Minibinder designs against a bacterial UspA domain-containing protein

The target was a UspA domain-containing protein from bacteria, with the sequence: MKSLNKILLNLDAAVESQHALDFAVFLAKNCSATIIAVNIVNKNVVTNLARFSDNSIAEIEVELEENGWRYLYDAEEKAKSQEARIVIIQEYGYPEQALPKLAAEYKVDMIIIGQNPQIRKDVVQGKIAEQLIEHAPCAVLVVN

The starting binder was: SLVEDARQAEEIVPYWNGDEAYILARLLKKALKKVEDEEEKEAIRRALEKAEERVKYHEEHYNN

Computed backbone of the complex, before any changes:
Amino acid sequence: MKSLNKILLNLDAAVESQHALDFAVFLAKNCSATIIAVNIVNKNVVTNLARFSDNSIAEIEVELEENGWRYLYDAEEKAKSQEARIVIIQEYGYPEQALPKLAAEYKVDMIIIGQNPQIRKDVVQGKIAEQLIEHAPCAVLVVN
Amino acid sequence: SLVEDARQAEEIVPYWNGDEAYILARLLKKALKKVEDEEEKEAIRRALEKAEERVKYHEEHYNN
């Protein structure tokens, strides 16, 4: 019988990501699992924003980093209020590369992501779930 | 070119999270004040409209 001990949760400001957080907390509480919540500052996004900025790339990165930590701290508070165990981390990079790597590193049993149901599958952002299915070392749960 | 950059932003911002869209909208508003070329202005306005739609979606479902 396989047990659920560690859950990797991709967390950002998206509404679907907040739905994914709620589900991760439910599973962690009921299975006595630990959530590893990660916020990934997306390098493609930083690059695209920088094209319109007079300021340095670093200022955009800091703003996204600070916002990401706010979501991580809010998630930590929610999980702890429901007695679910959580660890929070932040990464810089590309979600489709970082999530499989982190899942292997922490030996998680499941990756949970939120995905906008209106994302077209022929755009790069709409392919994250497919990339995870191909490369993740564990189960993948997509919450909309 | 600024037109190409704005058109790319218009295409991708609907898939961004609320924070990313918010920052883009802020930067596009600043750019719109400085740009004089009408083709550039129009491309920026279209991208800004999409970014603001995404921000509104986030506010309606996350903060309110």

All structures and outcomes here are model predictions, and none was measured experimentally.

1. Changing the binder's tyrosine 57 to phenylalanine, in helix 3, was predicted to be harmless. Either ring rested against the target's Val15, so the hydroxyl appeared to add little. The starting design remained the baseline.

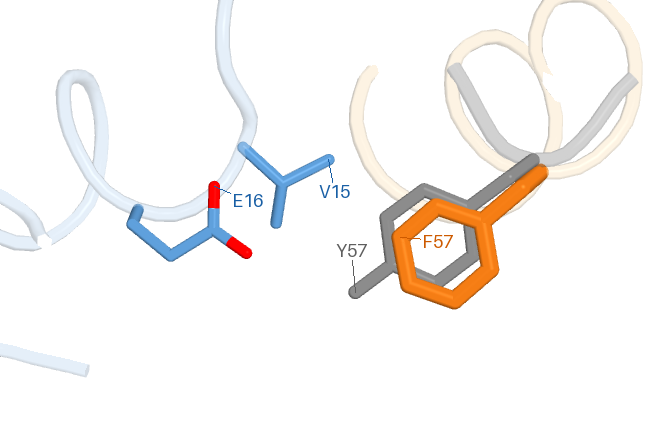
Tyrosine 57 to phenylalanine beside target Val15 and Glu16, with the old side chain gray, the new one orange and target residues blue. The close-ups each come from a single predicted structure, whose polar contacts are dashed; the description keeps to bonds found in a majority of the models.

2. With tyrosine 15 to serine, at the end of helix 1, computed binding went up. The tyrosine had lain against the target's Ile119, Val123 and Gln125. Serine gave up Val123 but kept the others, and the binder's Glu11 gained a salt bridge to target Arg120. Removing the ring may have let this target loop settle closer. This design became the baseline.

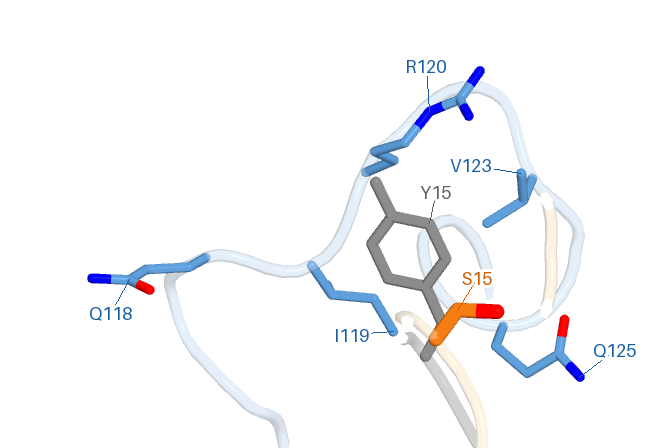
Tyrosine 15 to serine, with target Ile119, Arg120, Val123 and Gln125.

3. Leucine 27 to histidine in helix 2, together with histidine 58 to glutamine in helix 3, was favored by the calculation. His27 let go of the target's Leu49, stayed against Phe52 and Ser53, and added a hydrogen bond to Ser53, plausibly suiting a spot where greasy surface turns polar. Gln58 sat against target Ala13, which the histidine had only grazed. Contacts with target Leu64, Asn67 and Tyr71 were lost elsewhere. Neither edit could be credited alone, and both were carried forward.

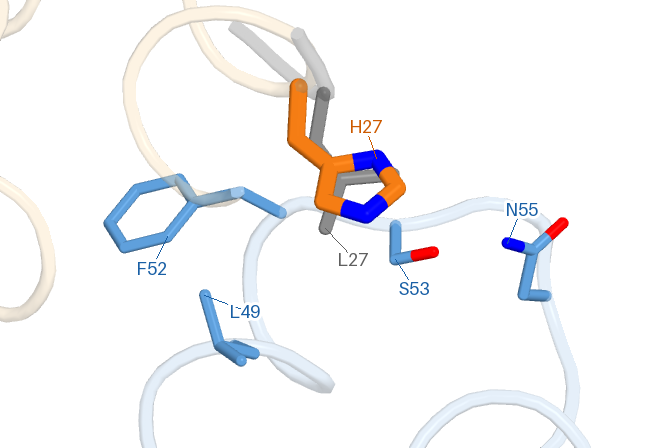
Leucine 27 to histidine, with target Leu49, Phe52, Ser53 and Asn55.

4. The next design combined alanine 6 to glutamate with lysine 34 to glutamate, and the calculation strongly disfavored it. The binder could no longer be placed reliably on the target. Ala6, in helix 1, had touched the target's Phe52, and Lys34, in helix 2, had formed a salt bridge with target Asp54. Crowding a charge against the ring or setting one acid opposite another could each explain the result. The baseline stayed.

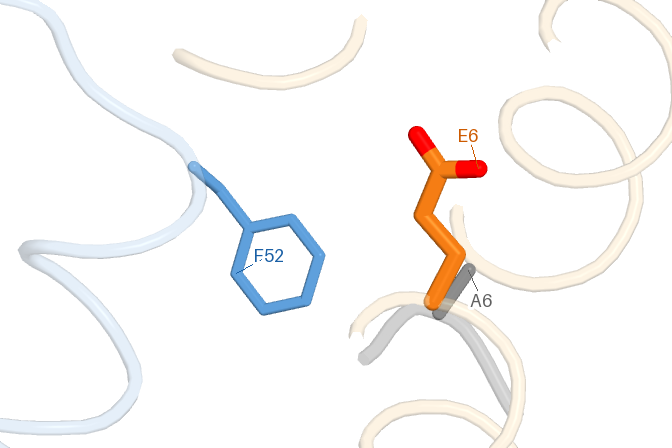
Alanine 6 to glutamate, beside target Phe52.

5. Glutamate 11 to methionine and glutamine 58 to asparagine left computed binding about level. Met11, in helix 1, lost the salt bridge to the target's Arg120 but lay along that residue and Val123. Asn58 exchanged contact with target Ala13 for a hydrogen bond to the Val15 backbone. Elsewhere, the binder's Pro14 gained a backbone hydrogen bond to target Asn116, while its Glu20 came near the like-charged target Asp12. Gains and losses may have cancelled, and neither edit was kept.

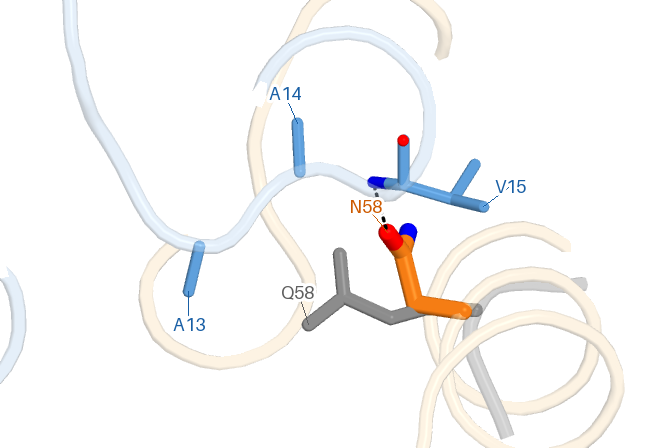
Glutamine 58 to asparagine, with target Ala13, Ala14 and Val15.

6. Alanine 6 to glycine with alanine 9 to leucine, both in helix 1, was predicted to be harmful. Both alanines had touched the target's Phe52. Gly6 hardly reached it, while Leu9 kept that contact and extended to target Asn48. The binder's Leu24 and His27 came away from Phe52, and its Tyr57 from target Val15. The leucine may have wedged the surfaces apart, or the glycine may have loosened the helix. Both alanines were retained.

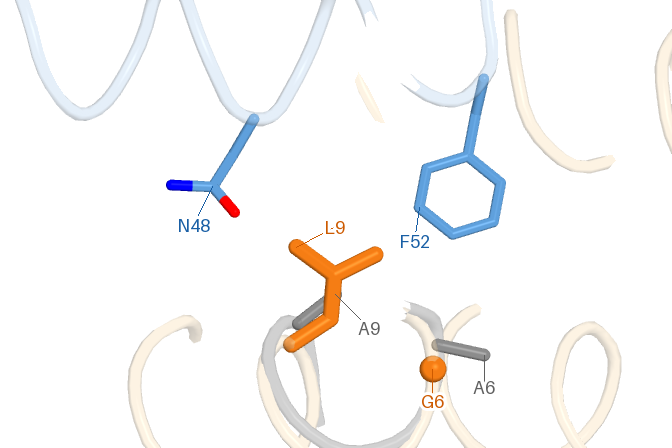
Alanine 9 to leucine and alanine 6 to glycine, with target Asn48 and Phe52.

7. The calculation was indifferent to aspartate 5 to glutamate paired with histidine 27 to tyrosine. Glu5, in helix 1, still lay against the target's Arg51 and Phe52, but without the salt bridge to Arg51. Tyr27 kept target Phe52 and Ser53, reached Leu49 and Ile60, and hydrogen bonded to Asn55 instead of Ser53. There seemed to be room for a larger polar ring, though its extra contacts may only have offset the lost bridge. The baseline was unchanged.

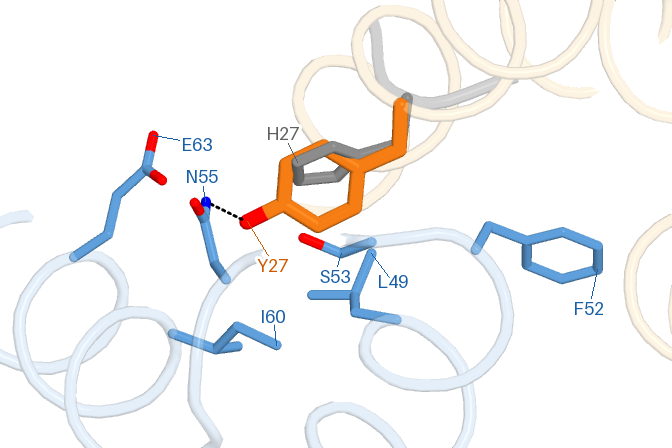
Histidine 27 to tyrosine, with target Leu49, Phe52, Ser53, Asn55 and Ile60.

8. When tryptophan 16 was changed to isoleucine, computed binding fell sharply. From the loop between helices 1 and 2, the tryptophan had spanned Val45, Asn48 and Leu49 on a target helix. Isoleucine reached only Val45, and the binder's Ser15 and Leu24 lost target Ile119 and Phe52, respectively. Hydrophobicity was apparently not enough without the breadth of the indole. The edit was dropped.

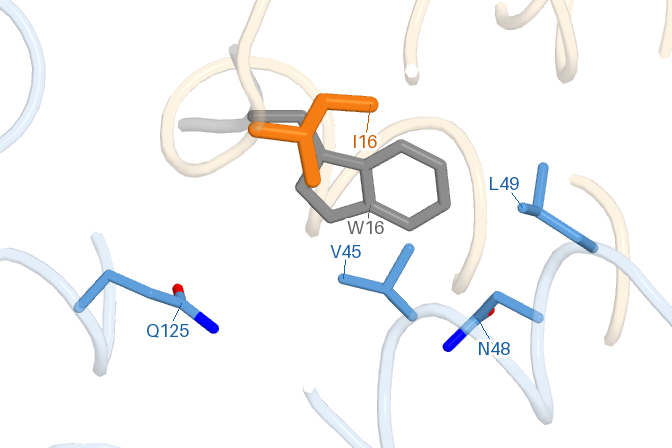
Tryptophan 16 to isoleucine, with target Val45, Asn48 and Leu49.

9. Serine 15 to asparagine plus tryptophan 16 to phenylalanine was predicted to be very harmful. Asn15 kept the serine's contacts with target Ile119 and Gln125, but Phe16, like isoleucine, held only target Val45. A new backbone hydrogen bond from the binder's Pro14 to target Asn116 did not rescue the design. The smaller ring was the likelier cause, although the pair could not prove it. Neither edit was adopted.

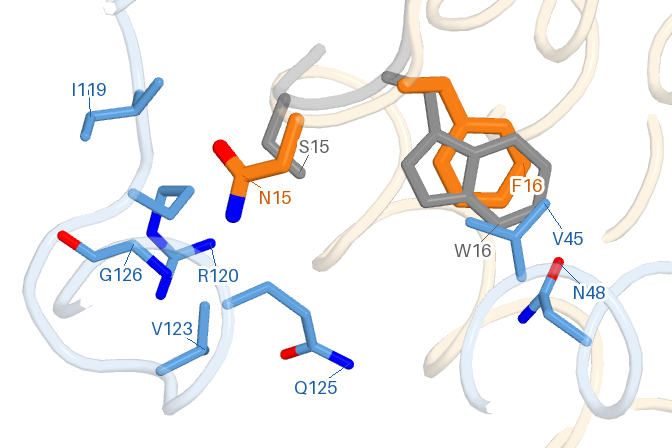
Serine 15 to asparagine and tryptophan 16 to phenylalanine, with target Val45, Asn48, Ile119 and Gln125.

10. Histidine 61 to arginine, in helix 3, made no real difference to computed binding. Arginine kept the contact with the target's Val15 and added a salt bridge to target Glu16, while the binder's Tyr57 slipped off Val15. A salt bridge near the rim, competing with water, may be worth little. His61 stayed in the baseline.

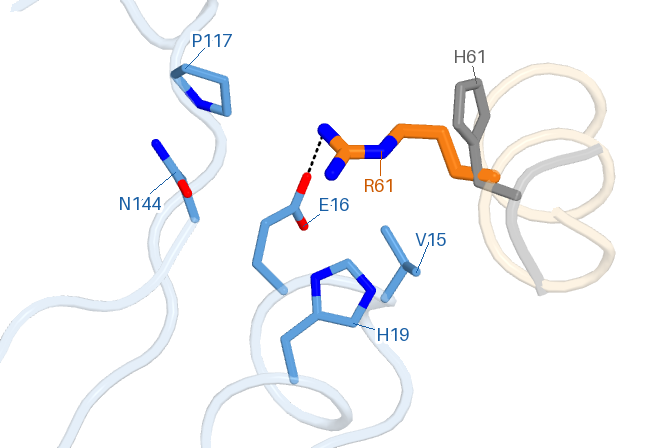
Histidine 61 to arginine, with target Val15 and Glu16.

11. Leucine 2 to phenylalanine together with histidine 27 to serine was disfavored by the calculation. Phe2, at the start of helix 1, met the target's Phe52 as leucine had. Ser27 still touched target Phe52 and Ser53 but lacked the hydrogen bond. The binder's Ala6 also lost Phe52, and its Asp19 traded a salt bridge with target Arg70 for a hydrogen bond to Asn67. Serine may have been too short, or the new ring may have shifted helix 1. Both edits were discarded.

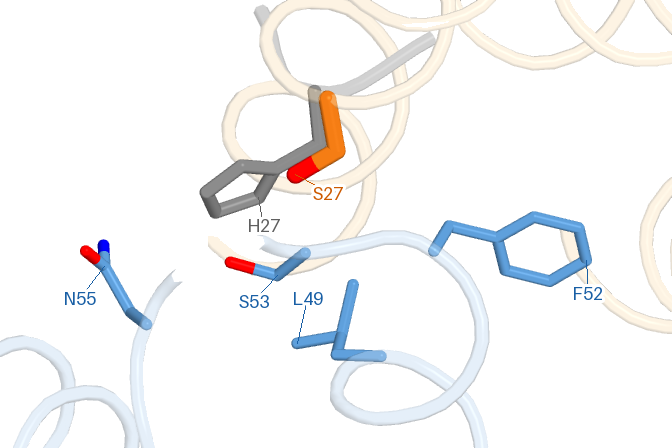
Histidine 27 to serine, with target Leu49, Phe52, Ser53 and Asn55.

12. Glutamate 11 to asparagine with arginine 54 to leucine was predicted to be neutral. Asn11 lost the target's Arg120 and only brushed Val123. Leu54, in helix 3, gave up a salt bridge to target Glu16 and found no consistent partner. The hydrogen bond from the binder's His27 to target Ser53 also disappeared. That so little changed suggested these peripheral polar contacts were dispensable. The baseline stood.

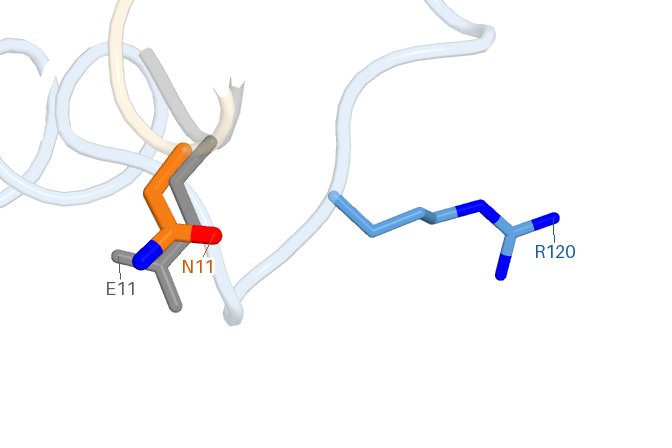
Glutamate 11 to asparagine, beside target Arg120.

13. Leucine 24 to methionine and tyrosine 57 to leucine sent computed binding up. Met24, in helix 2, kept the target's Leu49 and Phe52 and also reached Asn48, perhaps because its long, flexible chain followed that surface better. Leu57 withdrew from target Val15 and Glu16, while the binder's Tyr62 gained Val15 and a hydrogen bond to the target's Ala13 backbone. Binder His27 also picked up target Leu49. Either edit could have driven the gain, and the pair became the new baseline.

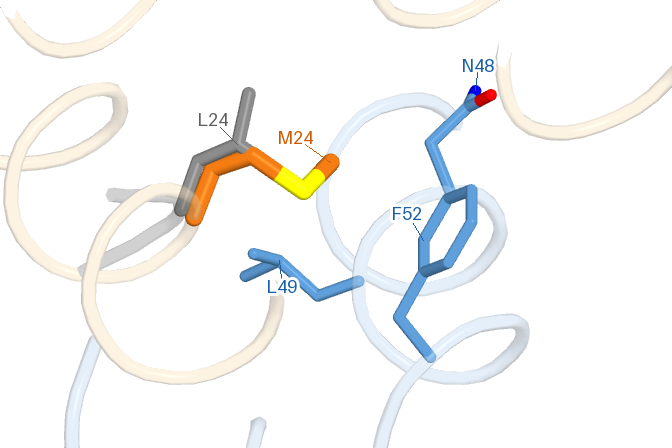
Leucine 24 to methionine, with target Asn48, Leu49 and Phe52.

14. The calculation heavily disfavored isoleucine 12 to phenylalanine combined with asparagine 17 to alanine. Ile12, in helix 1, had rested on the target's Asn48, whereas Phe12 merely skimmed target Val124. In the binder's loop, Asn17 had met target Ala13 and Ala14, but Ala17 touched only Asp12. The binder's Tyr62 also lost its Ala13 hydrogen bond and its contact with target Gln18. Either edit may have unsettled the region around the binder's Trp16, and neither was kept.

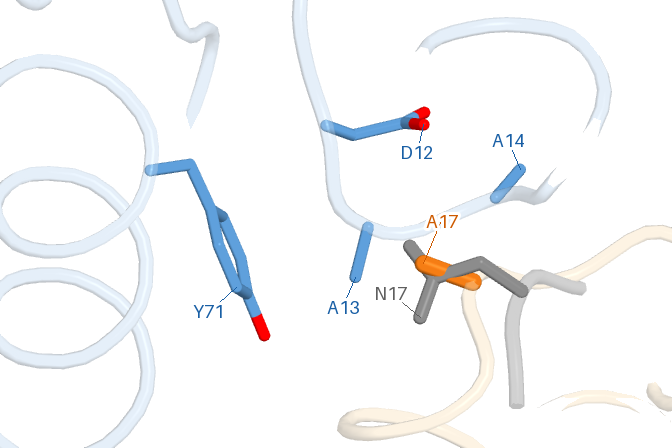
Asparagine 17 to alanine, with target Asp12, Ala13 and Ala14.

15. For aspartate 19 to serine, near the start of helix 2, computed binding went down. The aspartate had touched the target's Ala13 and Tyr71, hydrogen bonded to Tyr71 and formed a salt bridge with Arg70. Serine offered only a hydrogen bond to target Asn67, and the binder's His27 and Tyr62 lost their Phe52 contact and Ala13 hydrogen bond, respectively. This site appeared to need the carboxylate's charge and reach, so Asp19 stayed.

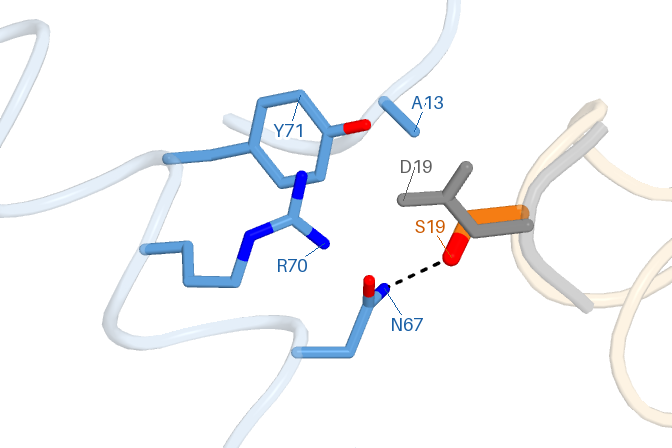
Aspartate 19 to serine, with target Ala13, Asn67, Arg70 and Tyr71.

16. Tryptophan 16 to glutamate was predicted to be severely harmful, and no dependable binding arrangement emerged. The edit removed the indole from the target's Val45, Asn48 and Leu49 and offered a charge to that largely nonpolar patch. As with isoleucine and phenylalanine, the lost coverage was a likely cause, here probably worsened by the cost of burying an acid. The baseline kept its tryptophan.

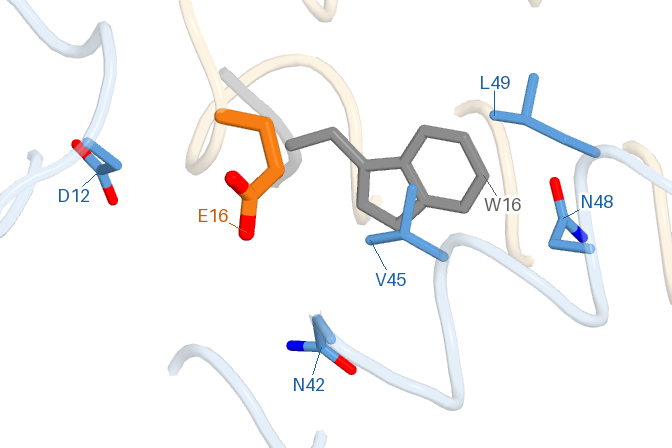
Tryptophan 16 to glutamate, with target Asp12, Val45, Asn48 and Leu49.

17. Changing glutamine 58 to tyrosine brought a large drop in computed binding. In this baseline the glutamine only grazed the target's Ala13 and Ala14. Tyrosine sat against Ala13, but the binder's Asp19 lost that same residue, its Ser15 lost target Ile119, and its Glu11 lost the bridge to target Arg120. The bulky ring may have levered the binder out of position, which would fit the tolerance of the smaller asparagine earlier. The edit was rejected.

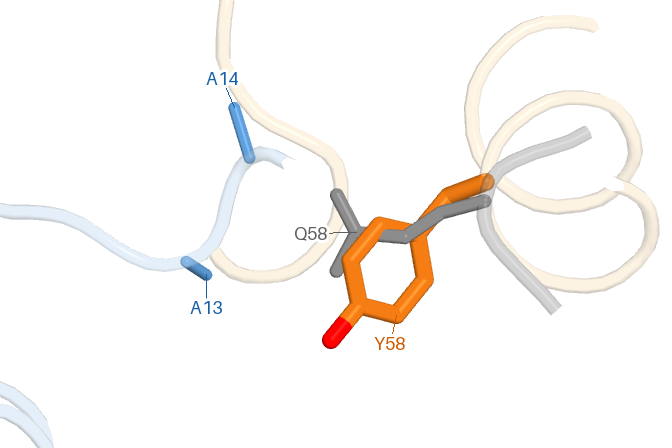
Glutamine 58 to tyrosine, with target Ala13 and Ala14.

18. Isoleucine 12 to valine with serine 15 to valine was predicted to be harmless. The binder's Val12 moved from target Asn48 to Gln125, and its Val15 added target Val123 and Gly126 to the serine's contacts. Binder Glu11 lost both its bridge to target Arg120 and its unfavorable proximity to Asp122. Compact side chains seemed acceptable at both positions, but with no net gain the baseline was retained.

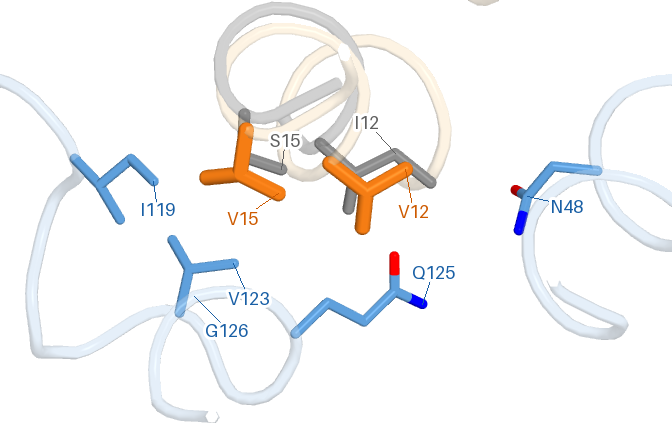
Serine 15 to valine and isoleucine 12 to valine, with target Asn48, Ile119, Val123, Gln125 and Gly126.

19. Leucine 28 to phenylalanine alongside tyrosine 62 to tryptophan was strongly disfavored, leaving the binder's position on the target uncertain. Leu28, in helix 2, had touched the target's Phe52. Tyr62, in helix 3, had lain against target Val15 and Gln18 and hydrogen bonded to the Ala13 backbone. Both edits added bulk, and tryptophan also removed the hydroxyl, but their shares of the damage could not be separated. Neither was carried forward.

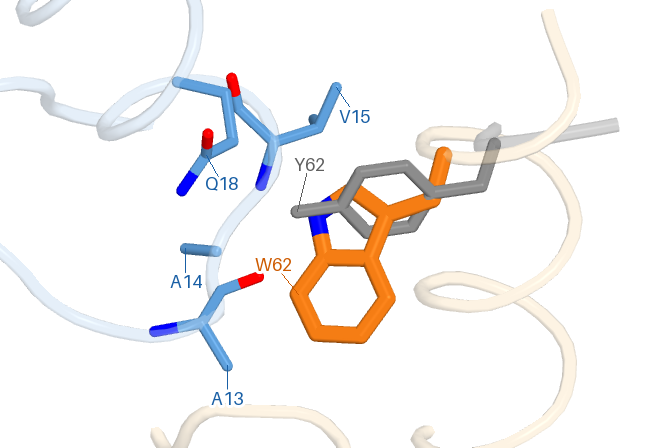
Tyrosine 62 to tryptophan, with the variant laid onto the earlier design's pose, beside target Ala13, Val15 and Gln18.

The best overall was design 13, which was predicted to bind far better than the start and had a confidently modelled interface. It carried tyrosine 15 to serine, leucine 24 to methionine, leucine 27 to histidine, tyrosine 57 to leucine and histidine 58 to glutamine.

Its sequence was: SLVEDARQAEEIVPSWNGDEAYIMARHLKKALKKVEDEEEKEAIRRALEKAEERVKLQEEHYNN

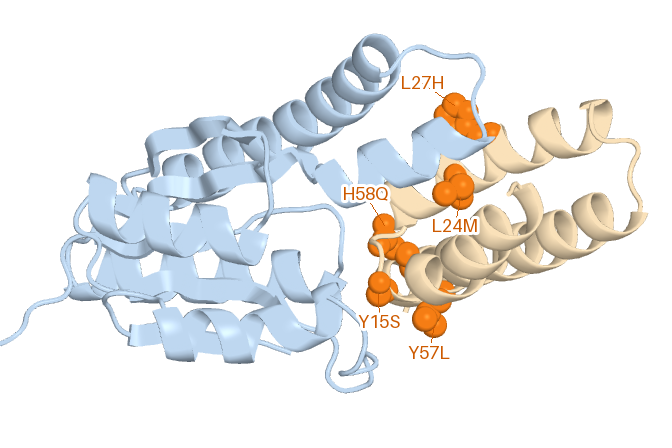
The final complex, with the target pale blue, the binder pale orange and side chains that differ from the start as orange spheres.

The predictions favored, above all, close coverage of the target helix bearing Val45, Asn48, Leu49 and Phe52. On the binder, that meant tryptophan at 16, for which no tested substitute served, and a snug nonpolar surround for Phe52 from Leu2, Ala6, Ala9, Met24 and Leu28. At binder position 27, a ring able to hydrogen bond suited the edge of this patch. Position 19 favored aspartate facing target Arg70 and Tyr71, and position 15 favored a compact side chain over tyrosine. Near target Ala13, the best design used the binder's Asn17, a modest polar residue at 58 and the hydrogen-bonding Tyr62.

The clearest things to avoid were shrinking or charging the binder's Trp16, replacing its Asp19 with serine and putting tyrosine at 58. Paired edits also cautioned, less certainly, against extra bulk at binder positions 9, 12, 28 and 62, and against acids facing target Phe52 or Asp54 from positions 6 and 34. Making or breaking rim salt bridges from binder positions 11, 54 and 61 did little to computed binding.